Substitutions in an antibody Fv against a Desulfosarcina ferredoxin-type protein

The starting design is an antibody Fv modelled against a 4Fe-4S ferredoxin-type domain-containing protein from Desulfosarcina, where it sits on a positively charged surface made largely of loops.

Starting design: VH: EVKLLESGGGLVQPGGSLKLSCAASGFTISDAAMNWVRQAPGKGLEWIGEIPPGKDITNYTPSLKDKFIISRDNAKNTLYLQMIKVRSEDTALYYCVREDEEDEYIISWGQGTLVTVSA VL: QAVVTQESALTTSPGETVTLTCRSSTGAITTSNYVNWVQEKPDHLFTGLIGGTSNRLPGVPARFSGSLIGDKAALTITGAQTEDEAIYFCALDTLESEVFGGGTKLTVL

Target: MRIKVDQSKCTGCLICEITCSLVHTGQVQREASAIRVKFGHLDHARHQPVVCRQCKRMLCLKSEDKKSDEMLRQSFFWKNDNHRKADCAFDALFASGDNLIHCNLCGGDPECIKSCPTGALRLSA

The two are predicted to dock like this:
């Protein structure tokens, strides 16, 4: 199960970022959003929502950190004790202070999908 | 049409090295997780390792991690398997395997390239 | 390292329903194992059948289905046909690696 992105439908409205941070922290803050929109060139703007692809083999983590795989998949905040660059192949694991911000799919009912006005985001099977 | 064509197999002496290639067509190799799998004569399948889409972060079966190096050349749309200090038990058909871009299902297989290690 | 066990051989007849199973030495197989089923026909012709435990891949006949039964993964062929005679492998994703079962030789007589 993952959030799929249809970039052709994304308008760059940022409602998904607003919703994600609000749901998980009670405040609107980009640094607390697990989905972030990357803007394209100004005169030919293409907007790309960047969000965790829920990879089956979590290669973004070192093997010693994988003791509680299910607990980590459900957690929105992961510890970033070494302040190392995240090893996400899709750049979808965001540093925020002593934490990495990880999409937990809101427990299986993603709020960013429900709030997207164009349907650019959908949940896979 | 997706096609995977392995090459570079052949006869190699124990302790030698060999670099296998997998030419991909019908998709962009950096967009899919790519795998190497081998089958020794009369045996089942053994997963060697993978390289995910995007960054070159490789992963290997733990017992094999010092025997193989997986890499790719995106400009040539080609996946590689470097074999290091081969032994007789490395004799096998070696397959290039593509995972589906969206769901990571094992979906496409090449025809295999035979590596024979003989004293 | 997980050891994945399958029946070594099964025999069925055309039109019968047959179920192949896949078991892990480390515990119950769940959807977190992302089970794949793969068919091998002569001369090393491999075709993906099922991904993500139960999702039929494009072009795979509807008689093939995947499921979890108890602690095992299962591939069910409903109404087996003579062309289904093949070796079938399950593959489990573990956190560290993909692990294949030993394969089941299915004979259709």

All structures and effects on binding described here are computed, not measured. Numbering is sequential along each chain; binder residues carry a VH or VL label, and unlabelled residues belong to the target.

At the outset, VH Glu50, VH Glu99, VL Asp93 and VL Glu98 form salt bridges with target Arg57. VH Glu99 and VL Glu98 also pair with neighbouring Lys56, against which VL Tyr34 rests. In CDR-H3, VH Glu102 and VH Asp103 pair with Lys4 and VH Glu104 with Arg2, while CDR-H2 lies along Leu59 and the stretch from Asp87 to Asp91. Each mutant is compared with the parent sequence, meaning the best design up to that point.

1. What VH p.Gly54Arg in CDR-H2 does to predicted binding is strengthen it greatly. The glycine only grazes target Ala89, whereas the arginine lies against Phe90, and new hydrogen bonds link VH Lys55 to Ala86 and VH Asp103 to Arg2. These gains presumably outweigh the cost of placing a positive charge near target Arg53. This mutant becomes the parent sequence.

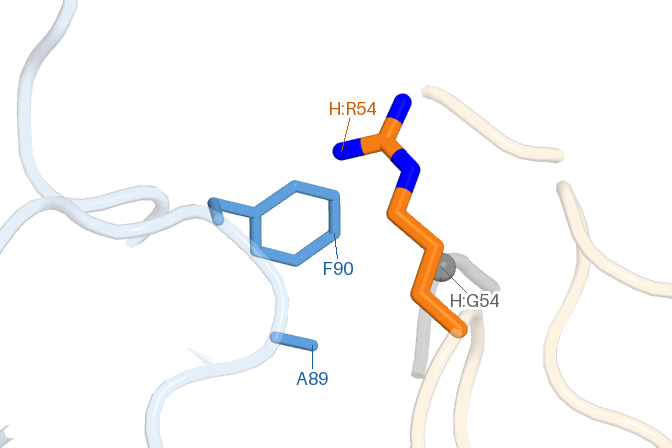
VH p.Gly54Arg beside target Ala89 and Phe90, with the old side chain in gray, the new one in orange and target residues in blue. In every panel, a dashed line is a polar contact in that particular model; the discussion ignores those that don't recur across predictions.

2. Given VH p.Ile57Val, VH p.Asp103Glu and VL p.Tyr34Phe, the model would expect much weaker binding. The shorter valine loses target Asp87, and the glutamate keeps neither the Lys4 salt bridge nor the backbone hydrogen bond to Arg2. VH Glu104 also loses a hydrogen bond to Lys56. The phenylalanine still rests on Lys56, so the VH changes look more suspect, although none is isolated. The parent sequence stays.

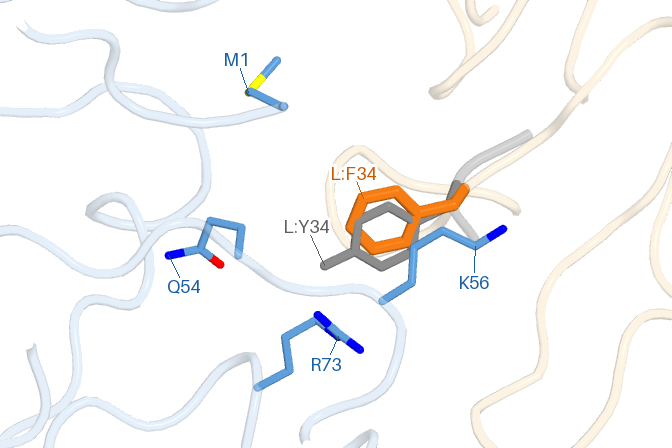
VL p.Tyr34Phe near target Met1, Gln54, Lys56 and Arg73, with the old binder laid onto the new pose.

3. Together, VL p.Thr31Met, p.Ser32Tyr and p.Tyr34Phe in CDR-L1 improve predicted binding. The small threonine and serine make no lasting contact, but the methionine reaches target Met1, Leu105 and Gly107, and the new tyrosine lies against Arg73 and Gln74 while hydrogen bonding to the Asn104 backbone. VL Phe34 touches Arg73 as well as Lys56. The pose shifts and CDR-H2 lets go of Phe90, a loss the newly covered surface probably more than repays. All three substitutions are carried forward.

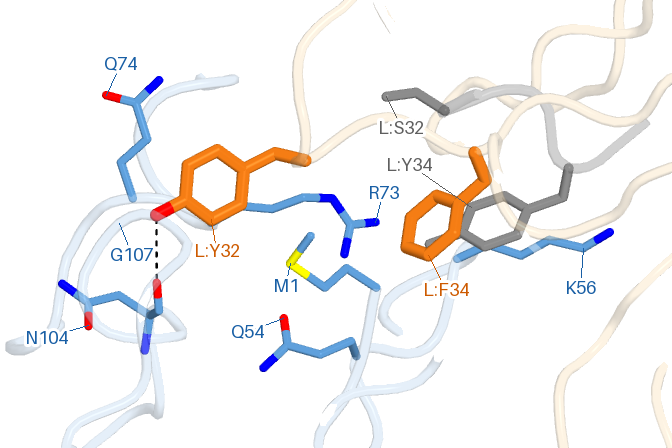
VL p.Tyr34Phe and p.Ser32Tyr with target residues including Lys56, Arg73, Gln74 and Asn104.

4. What VH p.Asp103Trp in CDR-H3 does to modelled binding is weaken it. The aspartate's salt bridges to target Arg2 and Lys4 give way to packing against both, and VH Glu102 loses its own bridge to Lys4. Although VH Glu104 picks up Arg2, this patch seems to prefer negative charge to aromatic bulk. The aspartate stays.

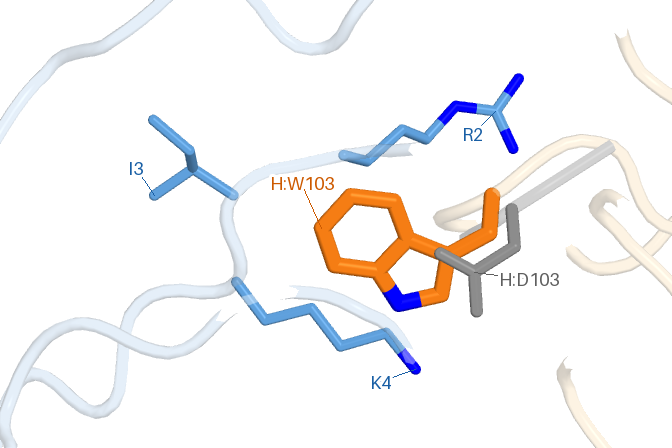
VH p.Asp103Trp beside target Arg2, Ile3 and Lys4.

5. Given VH p.Asn59Thr, p.Asp103Tyr and p.Glu104Trp, expected binding is sharply diminished. The rings lean on target Lys4 and Lys56, but the salt bridges from VH Asp103 and VH Glu102 disappear, as does the hydrogen bond from VH Glu104 to the Lys56 backbone. The threonine gives up only a glancing contact with Arg57, so stripping acids from CDR-H3 is the likelier cause. None is kept.

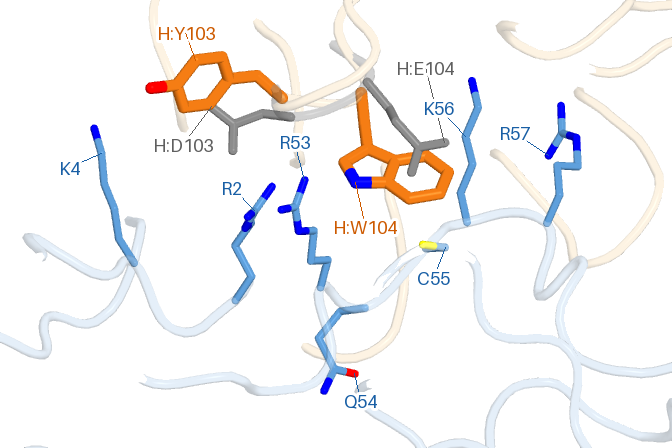
VH p.Glu104Trp and p.Asp103Tyr with target residues including Arg2, Lys4 and Lys56.

6. The CDR-L3 pair VL p.Asp93Ala and p.Leu95Pro improves predicted binding. The alanine gives up salt bridges to target Lys56 and Arg57 but still touches Lys56, while the proline keeps Lys66 and trades Met58 for Asp69. CDR-H3 also gains contacts with Arg2. With other acids already around Lys56 and Arg57, the aspartate may be dispensable, and proline may steady the loop, but their effects cannot be separated. Both enter the parent sequence.

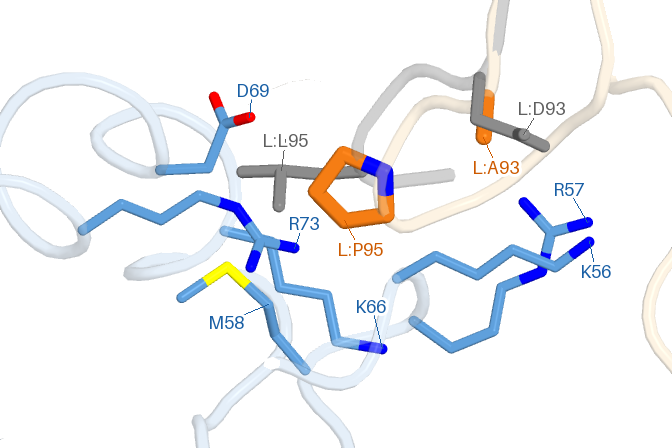
VL p.Leu95Pro and p.Asp93Ala with target residues including Lys56, Arg57, Met58, Lys66 and Asp69.

7. What VH p.Glu99Tyr and VL p.Phe34Met do to predicted binding is weaken it. The tyrosine only brushes target Lys56 where the glutamate forms a salt bridge, and the methionine keeps Lys56 but misses Gln54 and Arg73. Either loss could explain the result, and neither substitution is retained.

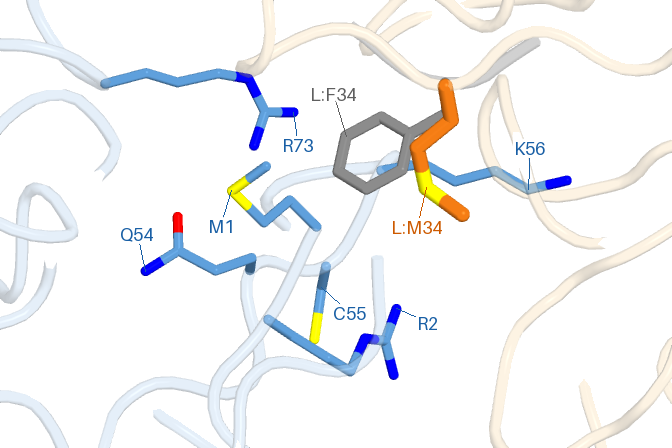
VL p.Phe34Met with target residues including Gln54, Lys56 and Arg73.

8. Given VH p.Tyr105Trp in CDR-H3, the model would expect essentially unaltered binding. The tyrosine just skims target Ser124, and the tryptophan finds no stable partner. This position appears peripheral, even though the neighbouring acids lose contacts with Arg2. The parent sequence keeps tyrosine.

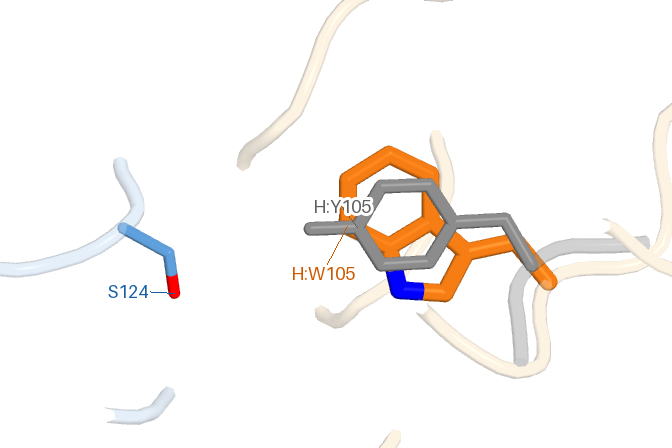
VH p.Tyr105Trp near target Ser124.

9. VL p.Thr94Gln in CDR-L3 has no appreciable effect on predicted binding. Both residues hydrogen bond to target Arg57 through their own backbone, which probably makes the side chain unimportant. New contacts from VL Glu96 to Ser63 and Lys66 bring no evident benefit, and the threonine stays.

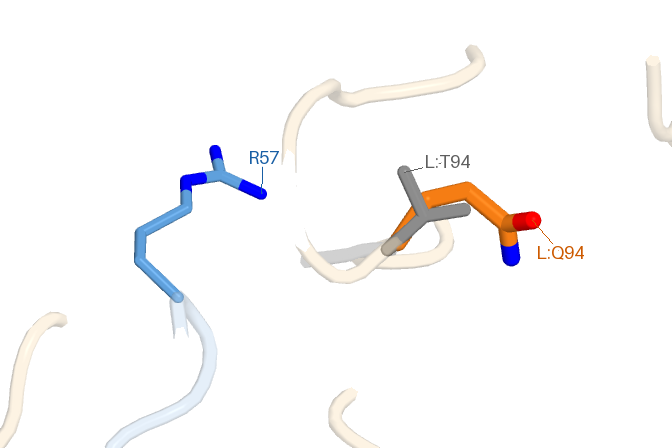
VL p.Thr94Gln beside target Arg57.

10. What VH p.Glu50Lys and VL p.Phe34Ile do to modelled binding is weaken it severely. The mutant cannot be placed reliably on the target, so its contacts are unknown. In the parent sequence, VH Glu50 pairs with Arg57 and VL Phe34 touches Gln54, Lys56 and Arg73. A lysine would plausibly repel Arg57, though losing the ring may also matter. Both are dropped.

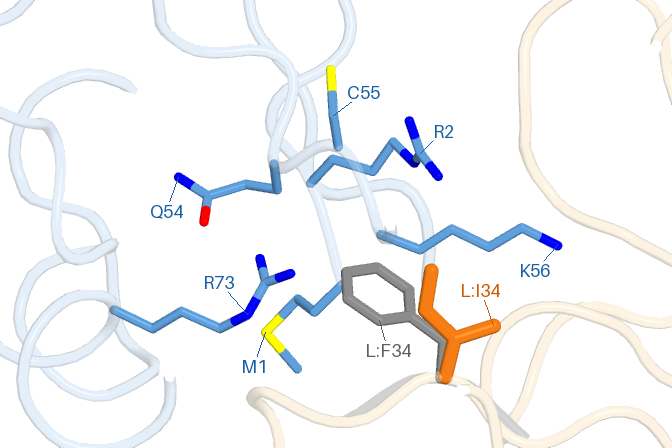
VL p.Phe34Ile, with the mutant laid onto the earlier design's pose, near target residues including Gln54, Lys56 and Arg73.

11. Given VL p.Thr94Ala, expected binding is about the same. The backbone hydrogen bond to target Arg57 survives with only a methyl side chain, suggesting that threonine's hydroxyl and branching add little. The parent sequence is unchanged.

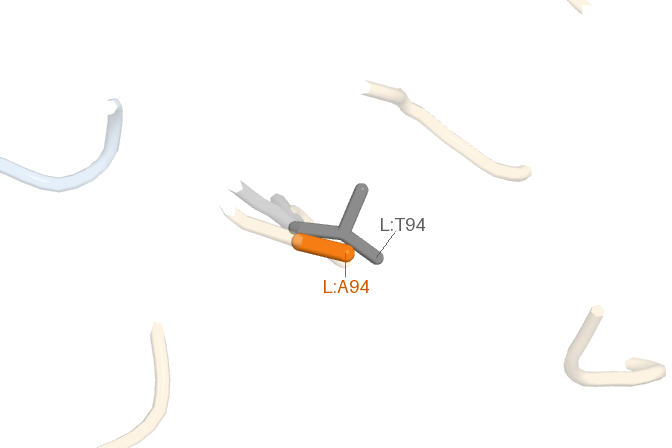
VL p.Thr94Ala, with no target residue close enough to be drawn.

12. Combining VH p.Asn59Asp, VH p.Ile106Leu and VL p.Ser97Ile weakens predicted binding. Neither VH position holds the target before or after. In CDR-L3, the serine's backbone hydrogen bond to Arg57 dwindles to a faint touch with isoleucine, and VH Glu102 and VH Asp103 both lose their bridges to Lys4. The damage may therefore be partly indirect, through loop positioning. None is carried forward.

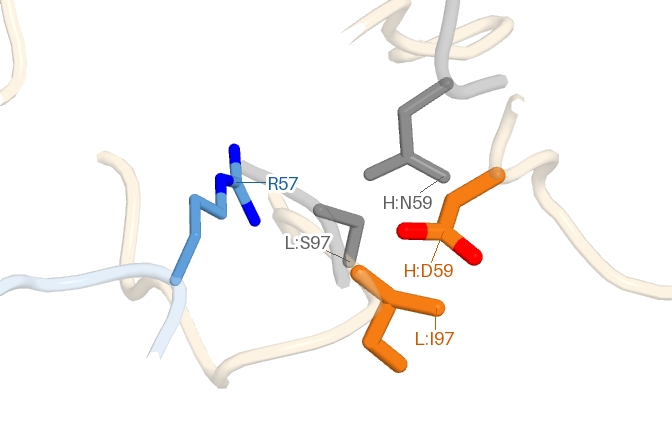
VL p.Ser97Ile and VH p.Asn59Asp around target Arg57.

13. What VH p.Tyr105Phe and VL p.Tyr32Ile do to predicted binding is weaken it greatly. The isoleucine still meets target Arg73 and Gln74 but loses both the packing and the hydrogen bond at Asn104, and VL Phe34 slips off Arg73. Since VH position 105 hardly contacts the target and tolerates tryptophan, losing VL Tyr32 is the more probable cause. Both tyrosines stay.

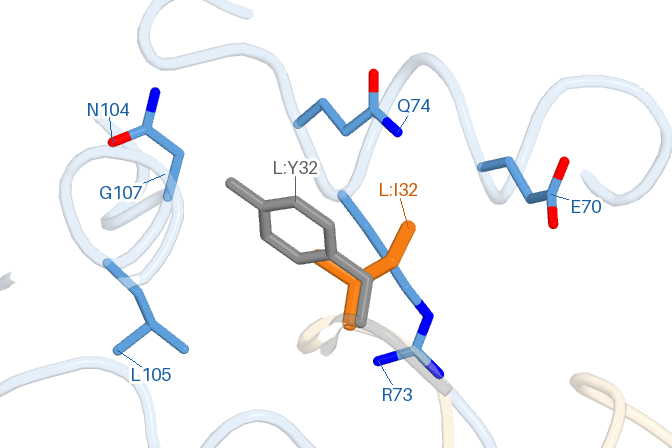
VL p.Tyr32Ile with target residues including Arg73, Gln74 and Asn104.

14. Given VH p.Glu50Asp and VL p.Glu98Asp, the model would expect little change in binding. Both shorter acids stop packing against target Arg57 yet keep their salt bridges to it, and VL Asp98 still pairs with Lys56. Charge seems to matter more than length at these positions. The parent sequence retains the glutamates.

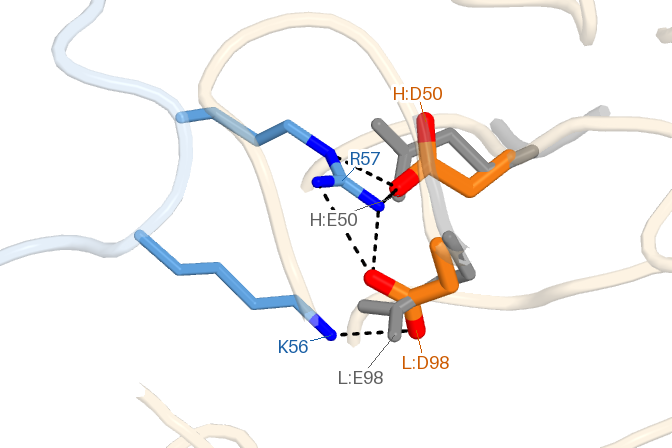
VL p.Glu98Asp and VH p.Glu50Asp beside target Lys56 and Arg57.

15. VH p.Ala32Ser in CDR-H1 has virtually no effect on computed binding. Neither residue makes a lasting contact with the target, so the added hydroxyl presumably has nothing to engage. The alanine stays.

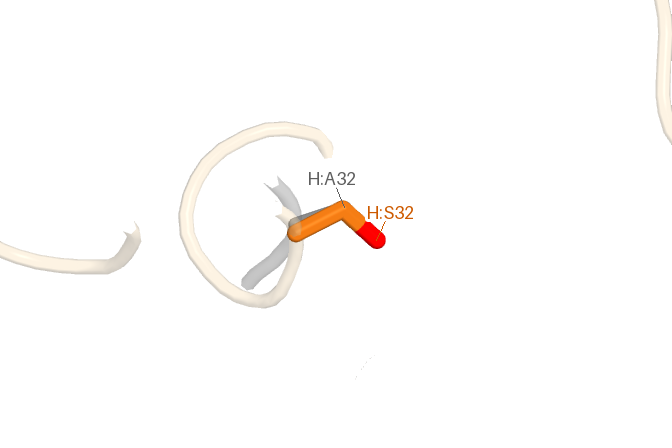
VH p.Ala32Ser, with no target residue near enough to show.

16. What the reversion VL p.Met31Thr does to predicted binding is weaken it. Threonine keeps target Met1 but loses Leu105 and Gly108, and a new hydrogen bond from VL Tyr32 to the Gly107 backbone does not make up the difference. This isolates one substitution from mutant 3 and suggests that methionine's long, nonpolar side chain contributes in its own right. It is retained.

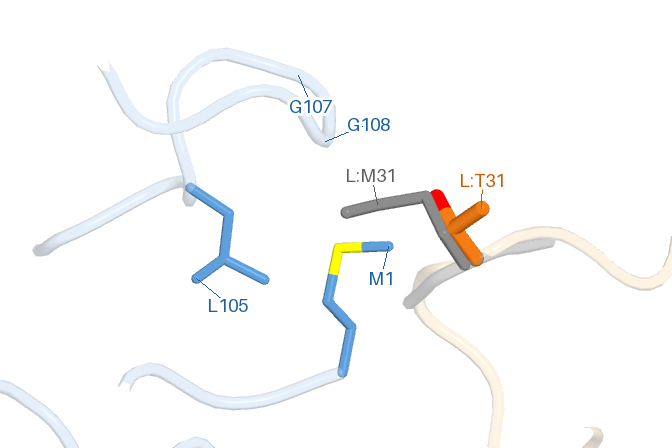
VL p.Met31Thr beside target Met1, Leu105, Gly107 and Gly108.

17. Given VL p.Thr94Ser, expected binding is effectively unaltered. Serine makes the same backbone hydrogen bond to target Arg57 as threonine, glutamine and alanine, which fits a position that works through its main chain. The substitution is not adopted.

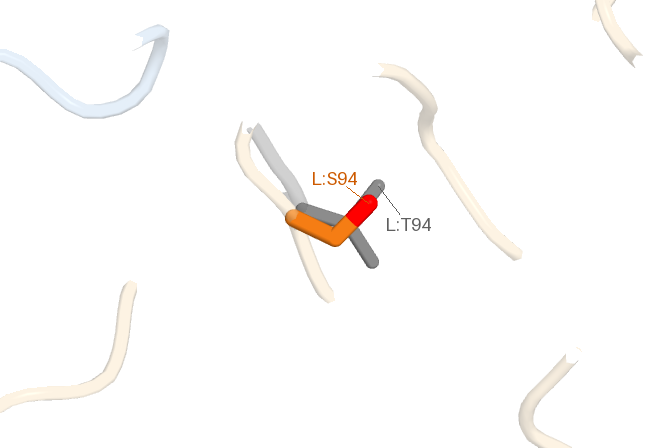
VL p.Thr94Ser, with no target residue within drawing distance.

The best design overall is mutant 6, which has a confidently modelled interface and is predicted to bind far better than the start. It carries VH p.Gly54Arg and VL p.Thr31Met, p.Ser32Tyr, p.Tyr34Phe, p.Asp93Ala and p.Leu95Pro.

Final design: VH: EVKLLESGGGLVQPGGSLKLSCAASGFTISDAAMNWVRQAPGKGLEWIGEIPPRKDITNYTPSLKDKFIISRDNAKNTLYLQMIKVRSEDTALYYCVREDEEDEYIISWGQGTLVTVSA VL: QAVVTQESALTTSPGETVTLTCRSSTGAITMYNFVNWVQEKPDHLFTGLIGGTSNRLPGVPARFSGSLIGDKAALTITGAQTEDEAIYFCALATPESEVFGGGTKLTVL

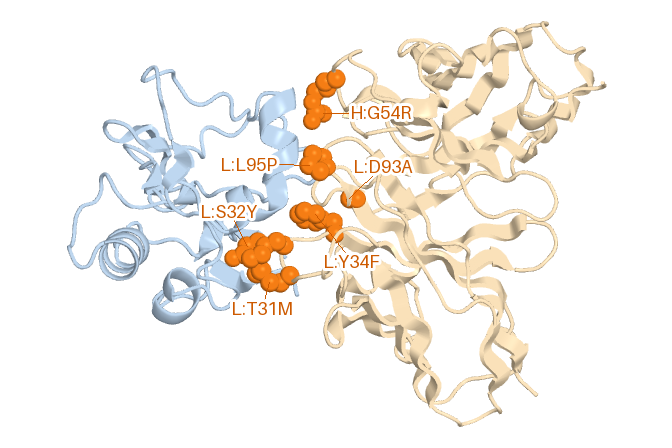
The whole final complex, with the target in pale blue, the binder in pale orange and side chains that differ from the start as orange spheres.

For this target, the predictions favor acids facing two basic patches. VH Glu50, VH Glu99 and VL Glu98 surround Lys56 and Arg57, with aspartate acceptable at VH 50 and VL 98. VH Glu102, VH Asp103 and VH Glu104 engage Arg2 and Lys4. Not every acid is needed, since alanine at VL 93 is favored when paired with proline at VL 95.

They also favor large side chains in CDR-L1: methionine at VL 31 to reach Leu105, tyrosine at VL 32 to bond with the Asn104 backbone, and probably an aromatic ring at VL 34 against Lys56 and Arg73. Arginine at VH 54 helps in the early pose, although it has no steady contact in the final one. VL 94, VH 32 and VH 105 tolerate the single substitutions tried, without gain.

On the same predictions, avoid aromatic replacements for the CDR-H3 acids, a positive charge facing Arg57, and loss of the CDR-L1 rings, bearing in mind that most of these warnings come from mutants with several substitutions.